# Side-chain chemistry at a nanobody interface with an arsenate reductase family protein

A surface rich in lysines, carboxylates and exposed loop backbone is well satisfied by water, and a binder must compensate for the hydration it displaces. This site on an arsenate reductase family protein posed that problem, offering only scattered leucines and aromatic rings for nonpolar packing.

Target sequence: MALDFYWYPKCGTCRKAKKWLEDHGKEINGIHIAEQPPSKEKLKELYEKSGLELKKFFNTSGQKYRELGLKDKLQSMSEDEQLELLASDGMLIKRPITTDGSKVTVGFKEDQFKTYWL

Starting nanobody: QVQLQESGGGLVQTGGSLRLSCKASGRTSGIAAMAWSRQAPGKQREFVASILRRNGITYYSGSVKGRFTVSRDNAKETVYLQMNDLKPEDSAVYYCAAVVYDDDDDDDDAEVYWGRGTQVTVSS

The two are predicted to dock like this:
């Protein structure tokens, strides 16, 4: 069963995660977040299924995040506004995002992937 | 920072039931999810079930769906796995995991803490 894998191919963390999944026999449907950014509706689905605070979906180390001053602004934005912002620019999205249509992980650590994707 | 202790494993016949418990202690406020995994001899560890802390949504592997139920008691910081209609293929060491997102935002990735595991053996 293939996993949907929202990634940026130039991101080292994403490449490590992709290799880890392939090394463990998982099929991946890669979705390039900059070229094919997920819709607001897809992001809402991923957010709700993740069980995480929405702020965890932001690439907080990214240049665009810093340029927009989002560290200081997110808490004053509604969830709808935050989802719209994430959908507007794939470079704002924390990656990789991995899902089987039910479970969702954000980011990559081997122990997290061992917990969810084996 | 988080310590996990599983209990409730044992020997049971095919078709029987067991209930596993996992008590979390230490710095539990950052736990985003609790999960059960299992590992049989000669096989890799596999996902069994999880429960999200924020909204209580549960997930199950296809091999246990309809037979196993994960639940939690937040007051006791305990998660349970009710295992019904057990089959020999369910025999494994069952591990509890706590998935923790810390507020350090360098990587913003989860840390996982594992219990020592509890043996479940299902005889034919």
């Amino acid at each position: 069963m293939a996993l949907d894998f929202y990634w940026y191919p130039k991101c080292g963390t994403c490449r490590k995660a992709k290799k880890w999944l392939e090394d463990h026999g998982k099929e991946i449907n890669g979705i390039h977040i900059a070229e094919q950014p997920p819709s607001k509706e897809k992001l809402k689905e991923l957010y709700e299924k993740s069980g995480l605070e929405l702020k965890k979906f932001f690439n907080t180390s990214g240049q665009k995040y810093r340029e927009l001053g989002l560290k200081d602004k997110l808490q004053s934005m509604s969830e709808d506004e935050q989802l719209e912002l994430l959908a507007s620019d794939g470079m704002l999205i924390k990656r990789p995002i991995t899902t089987d249509g039910s479970k969702v992980t954000v980011g990559f650590k081997e122990d997290q992937f061992k917990t969810y994707w084996l | 920072q988080v310590q996990l202790q599983e209990s409730g494993g044992g020997l049971v016949q095919t078709g029987g039931s067991l209930r596993l418990s996992c008590k979390a202690s230490g710095r539990t406020s950052g736990i985003a999810a609790m999960a059960w995994s299992r590992q049989a001899p000669g096989k890799q560890r596999e996902f069994v079930a999880s429960i999200l802390r924020r909204n209580g949504i549960t997930y199950y592997s296809g091999s246990v769906k309809g037979r196993f139920t994960v639940s939690r008691d937040n007051a006791k910081e305990t998660v349970y796995l009710q295992m019904n209609d057990l089959k020999p293929e369910d025999s494994a060491v069952y591990y509890c995991a706590a998935v923790v997102y810390d507020d350090d935002d360098d990587d913003d990735d989860a840390e996982v803490y594992w219990g020592r595991g509890t043996q479940v053996t299902v005889s034919s």

All structures and binding outcomes described here were computed, and none was measured. Residues are numbered sequentially along each chain, without an antibody numbering scheme.

Initially, the binder's CDR2 residues L52, R54 and Y59 lay along target K49 to L52, with Y59 also reaching target S102 and K103. In CDR3, Y101 rested on target L52 and K56, while D108 and D109 paired with target K56 and K94. Framework residues covered the target's C-terminal end. Each design was made from, and compared with, the best sequence so far, called the working design.

## 1. Y59L+D108E

Y59L+D108E gave a far poorer predicted binder than the starting nanobody. Binder Y59 had hydrogen-bonded to the backbone of target K49 and S102, and D108 had formed a salt bridge with target K56. A leucine side chain cannot make such bonds, while glutamate holds its charge farther out. No reliable complex was predicted, leaving their separate effects unknown.

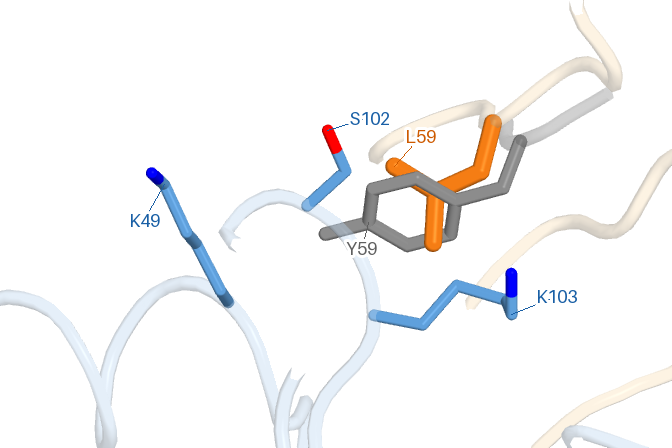
Y59L beside target K49, S102 and K103, with the old side chain gray, the new one orange and target residues blue. Throughout, dashed lines are the polar contacts of just the one model drawn; the discussion ignores those that don't recur across predictions.

## 2. I57V+Y101I

I57V+Y101I was far inferior by the score. Binder I57 had only grazed target E48, whereas Y101 had packed against target L52 and K56 and hydrogen-bonded to Q112 and the V106 backbone. Losing the tyrosine seemed the likelier cause, although the variant could not be placed with confidence.

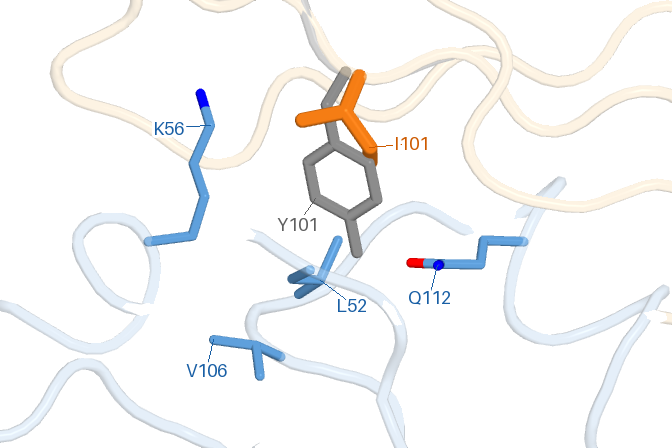
Y101I with target L52, K56, V106 and Q112.

## 3. I57G+Y101F+D107A

I57G+Y101F+D107A was expected to hurt greatly, and its binding geometry was uncertain. Binder I57 and D107 had been marginal contacts of target E48 and K94. Phenylalanine preserved the ring at 101 without its hydroxyl, but glycine may also have loosened CDR2, so the hydroxyl could not be singled out.

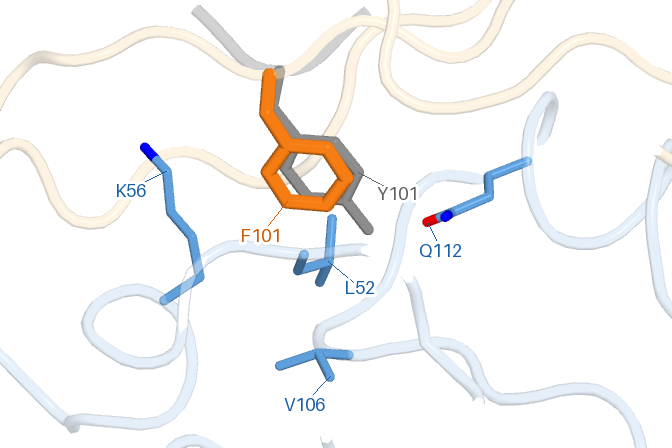
Y101F with target L52, K56, V106 and Q112.

## 4. L52F+R54L

By the score, L52F+R54L was far inferior, and the starting sequence remained the working design. Binder L52 had lain against target S50 and G51, and R54 had hydrogen-bonded to the backbone of target L52. Extra bulk and the loss of a donor plausibly suited this exposed backbone poorly, though no dependable structure emerged to show it.

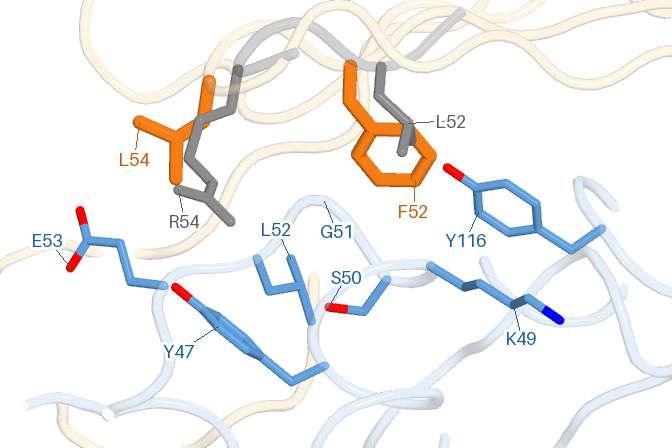
L52F+R54L along target K49, S50, G51, L52 and E53.

## 5. A32V+A110P+E111D

A32V+A110P+E111D gave a better predicted binder and became the working design. In CDR1, V32 packed against target L52, which alanine had scarcely reached. In CDR3, P110 stayed against target Q112 and gained a backbone hydrogen bond to K109. Binder D111 formed a salt bridge with that same lysine, whereas the longer glutamate had found no steady partner.

Proline may have stiffened the loop in a suitable shape, but no change was tested alone. The gain came despite the loss of the hydrogen bond between binder Y101 and target Q112.

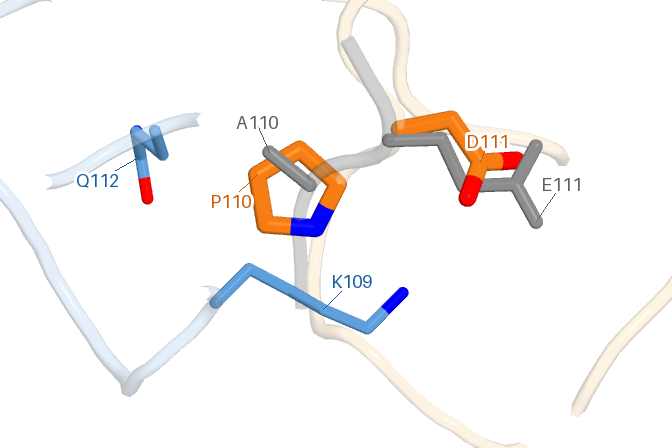
A110P+E111D beside target K109 and Q112.

## 6. L52Q+R53K

L52Q+R53K was superior by the score and was carried forward. Binder Q52 maintained the packing against target G51 and added a hydrogen bond to the S50 backbone. Neither arginine nor lysine at 53 touched the target consistently. The likelier explanation was therefore the glutamine amide, which could satisfy backbone groups that leucine merely covered.

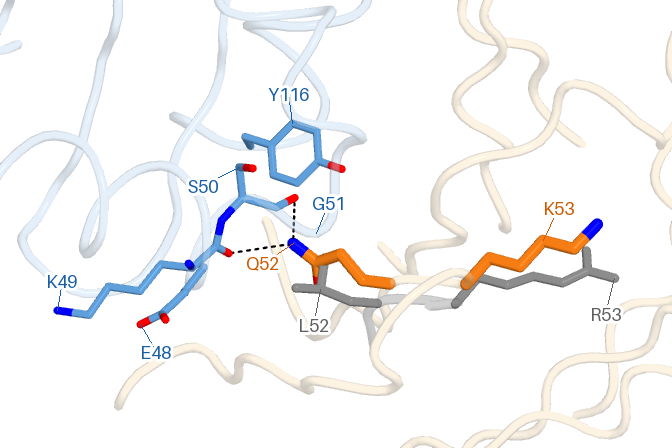
L52Q+R53K near target E48, K49, S50 and G51.

## 7. Q52N+R54Y+V112T

Q52N+R54Y+V112T produced a much poorer predicted binder, with no trustworthy pose. In the working design, R54 hydrogen-bonded to target Y47 and the L52 backbone and formed a salt bridge with E79, a combination tyrosine could not reproduce. Asparagine also shortened the reach at 52, and threonine added polarity where V112 had packed against target D111 and Q112.

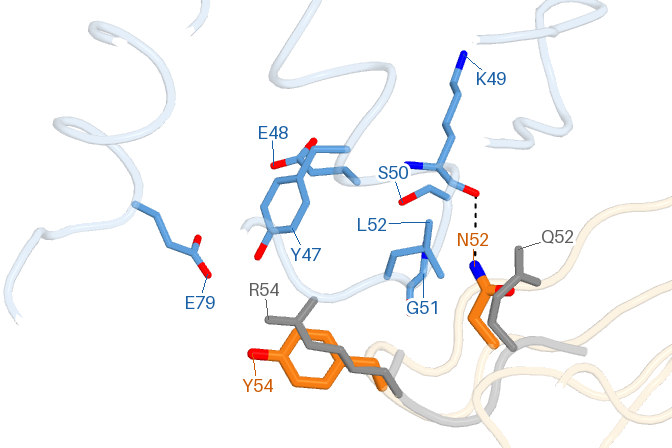
Q52N+R54Y with target Y47, S50, G51, L52 and E79.

## 8. Y59T+D106H+D107W

Y59T+D106H+D107W left the score essentially unchanged and was not retained. Binder T59 still lay against target S102 and K103 but lacked tyrosine's hydrogen bonds to the target backbone. W107 settled against target K56, H106 found no stable contact, and Q52 gained a bond to the backbone of target G51. Either gains offset losses, or the tyrosine had contributed less than its contacts suggested.

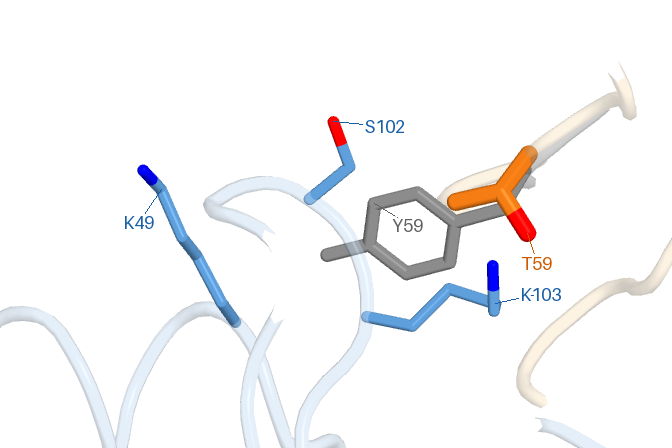
Y59T beside target K49, S102 and K103.

## 9. I57L+Y59S

I57L+Y59S was expected to help, and both changes entered the working design. Binder L57 packed against target K49, where isoleucine had only brushed E48. S59 hydrogen-bonded to target S102 and stayed against K103. Elsewhere, Q52 bonded to the backbone of target G51, and P110 recovered a backbone bond to target K109 lost in design 6. Leucine plausibly suited the aliphatic stem of K49, while serine supplied a hydroxyl with little bulk.

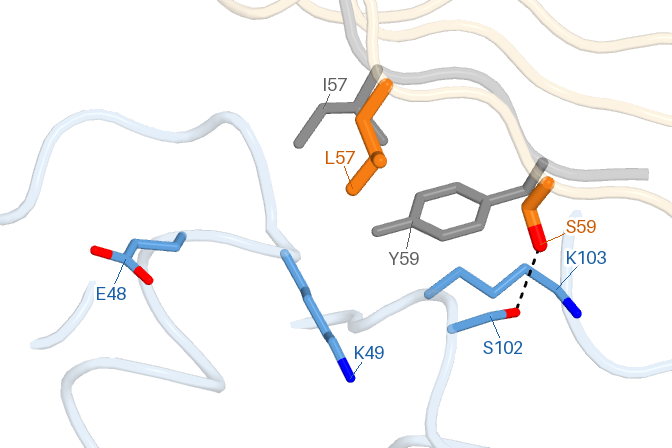
I57L+Y59S with target E48, K49, S102 and K103.

## 10. S59R+A97E

S59R+A97E proved far inferior by the score. Binder R59 kept serine's contacts with target S102 and K103, and E97 gained a hydrogen bond to target T115. However, framework Q44 lost its packing with target L118, and F47 shifted from target K103 and Y116 to T115. The larger, charged side chains may have disturbed the seating of the framework.

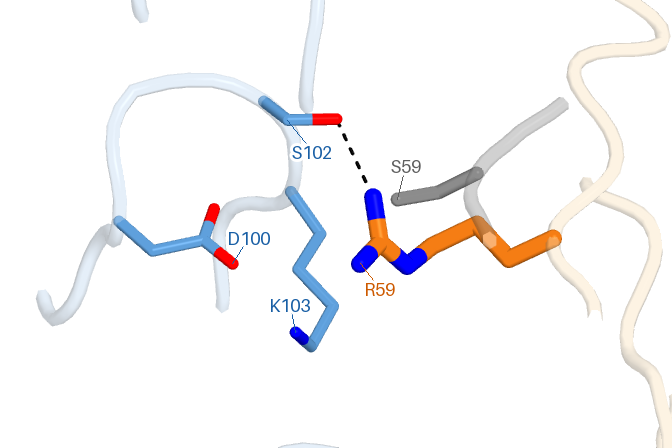
S59R near target D100, S102 and K103.

## 11. Y101E+D108F

With Y101E+D108F, the nanobody became a poorer predicted binder. The salt bridge to target K56 passed from binder position 108 to E101, while F108 made only glancing contact. Target L52 lost its packing with both the tyrosine ring and binder V32, suggesting that a relocated ion pair could not replace nonpolar coverage.

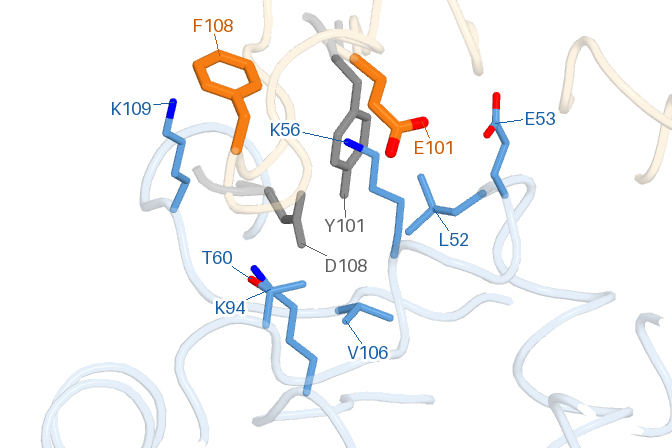
Y101E+D108F among target L52, K56, K94 and K109.

## 12. L57I+S59D+V99I

L57I+S59D+V99I was expected to hurt. Binder D59 formed a salt bridge with target K103 but also approached target D100, where repulsion may have cancelled the benefit. I57 largely withdrew from target K49, and Q52 and R54 lost packing against target G51. Broader contact from I99, across target Q112, T115 and Y116, did not rescue the design.

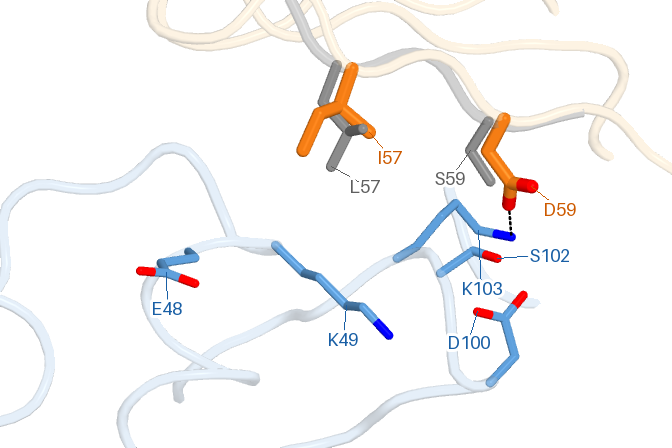
L57I+S59D with target K49, D100, S102 and K103.

## 13. Y101K+D111A

Y101K+D111A yielded a far poorer predicted binder. Binder K101 paired with target E53 but abandoned the packing against L52 and K56, while A111 could not sustain the salt bridge to target K109. Binder V32 and R54 also came away from target L52. As in design 11, a new ion pair apparently failed to repay the accompanying losses.

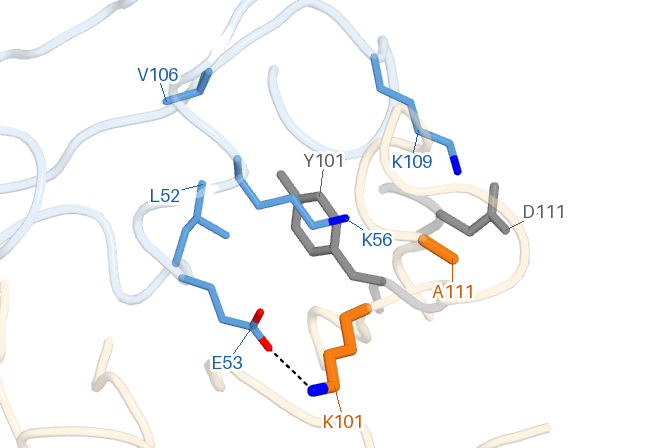
Y101K+D111A among target L52, E53, K56 and K109.

## 14. Q52R+N55G

Q52R+N55G was about level with the working design, which stayed in place. Binder Q52 had hydrogen-bonded to the backbone of target K49, S50 and G51, whereas arginine bonded to that of K49 and S102. Glycine removed the bond from N55 to the backbone of target E48. Position 52 thus appeared to tolerate another long hydrogen-bond donor.

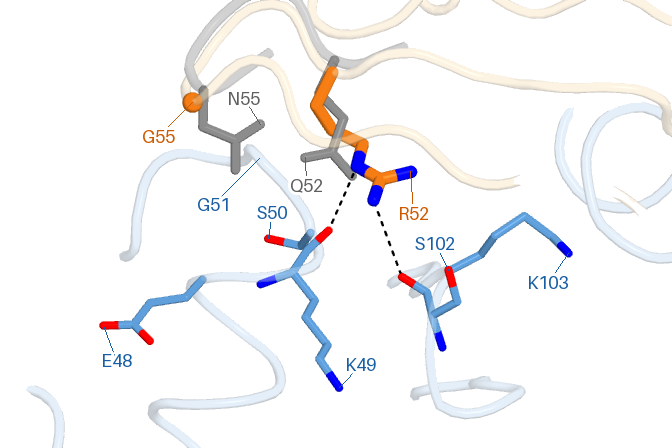
Q52R+N55G along target E48 to G51, with S102 and K103.

## 15. D106Y+P110Q

D106Y+P110Q was expected to hurt substantially. Binder position 106 had little contact before or after, but Q110 lost proline's backbone bond to target K109 and most of its contact with Q112. The salt bridge from binder D111 to target K109 disappeared, and binder D108 replaced D109 at target K94. This rearrangement was consistent with proline organizing the acidic loop.

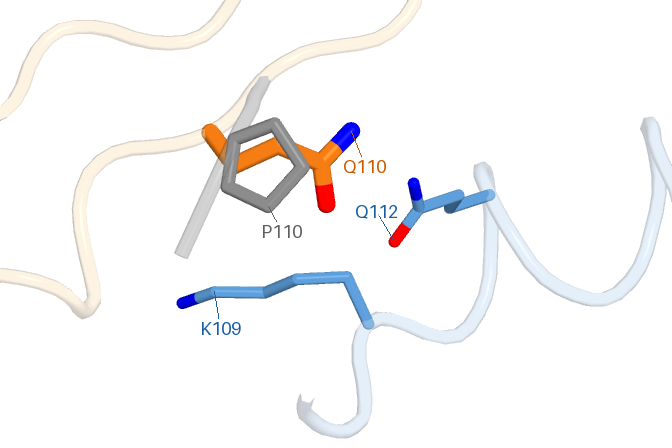
P110Q beside target K109 and Q112.

## 16. V32N+S59K

V32N+S59K was inferior by the score. Polar N32 only skimmed target L52, against which valine had packed. Binder K59 still engaged target S102 and K103, but Q52 lost bonds to the backbone of target K49 and G51, and R54 lost its bond to target Y47. Either change could have displaced CDR2.

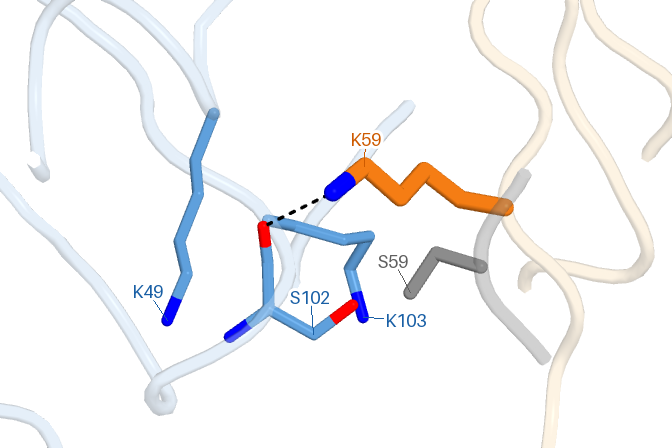
S59K near target K49, S102 and K103.

## 17. A35H+L57D+P110W

A35H+L57D+P110W made a much poorer predicted binder. In CDR1, H35 reached target T115 and Y116, while W110 spread over target L52, K109 and Q112 and hydrogen-bonded to the last. Against this, the backbone bond to K109 was lost, D57 left target K49 and lay near acidic E48, and F47 parted from target Y116. The added bulk seemingly made contacts at the expense of established ones.

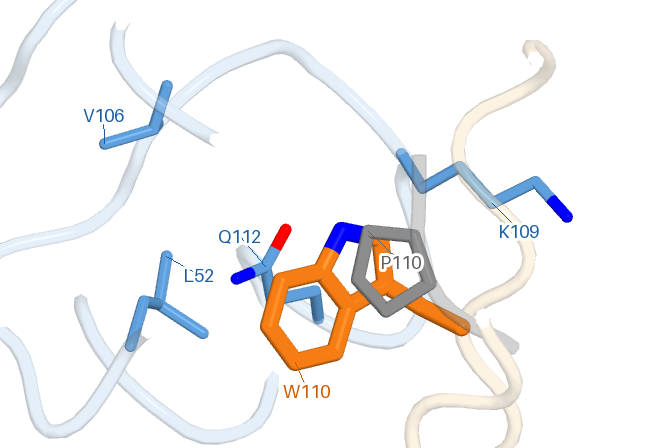
P110W with target L52, V106, K109 and Q112.

## 18. R54Y+P110W

R54Y+P110W was far inferior by the score, and no convincing complex was predicted. The changes removed the arginine that engaged target Y47, L52 and E79 and the proline beside target K109 and Q112. Each had already appeared in a strongly disfavored design, but neither had been isolated.

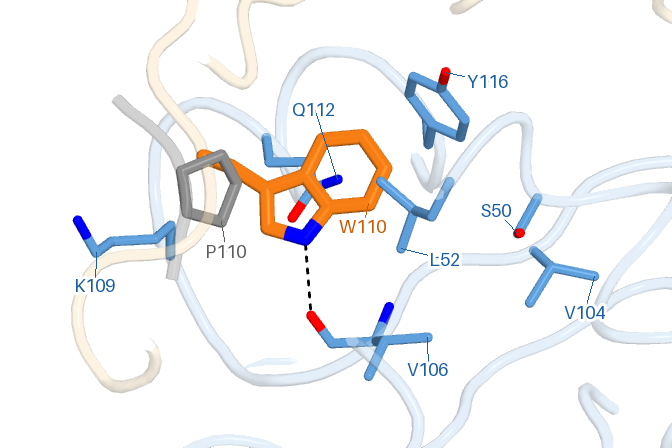
P110W among target L52, V106, K109, Q112 and Y116.

## What the target asked of a binder

Design 9 was the best overall, carrying A32V+L52Q+R53K+I57L+Y59S+A110P+E111D. It was a far better predicted binder than the starting nanobody, and its interface was modelled with confidence.

Final sequence: QVQLQESGGGLVQTGGSLRLSCKASGRTSGIVAMAWSRQAPGKQREFVASIQKRNGLTSYSGSVKGRFTVSRDNAKETVYLQMNDLKPEDSAVYYCAAVVYDDDDDDDDPDVYWGRGTQVTVSS

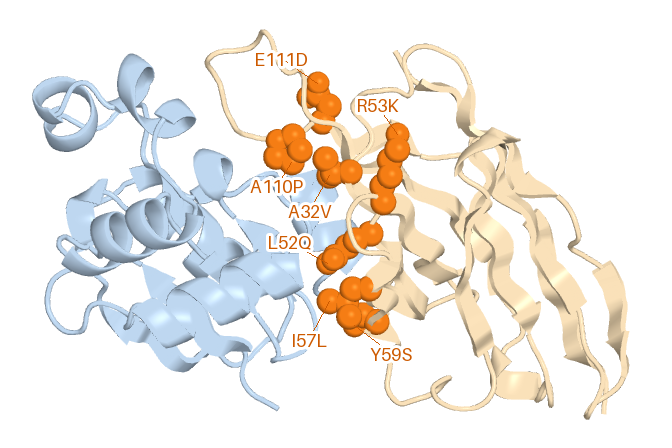
The final complex, with the target pale blue, the binder pale orange and side chains that differ from the start as orange spheres.

Because changes always came in groups, preferences at single positions remained inferences. In CDR2, the predictions favored hydrogen-bond donors facing the target's exposed backbone: glutamine or arginine at 52, and arginine at 54, which also reached target Y47 and E79. They favored leucine at 57 against target K49, and a small hydroxyl side chain at 59 beside target S102.

Around target L52, the preferred cover was valine at binder 32 and tyrosine at 101. Aspartates at binder 108, 109 and 111 matched target K56, K94 and K109, with proline between them at 110. Binder Q44, F47, V99, V112 and W114 completed the interface along the target's C-terminal segment.

The predictions disfavored every design that replaced binder R54, Y101 or P110, or placed a charge at 59. They also argued against adding bulk or ion pairs at the cost of packing around target L52 or beneath the framework.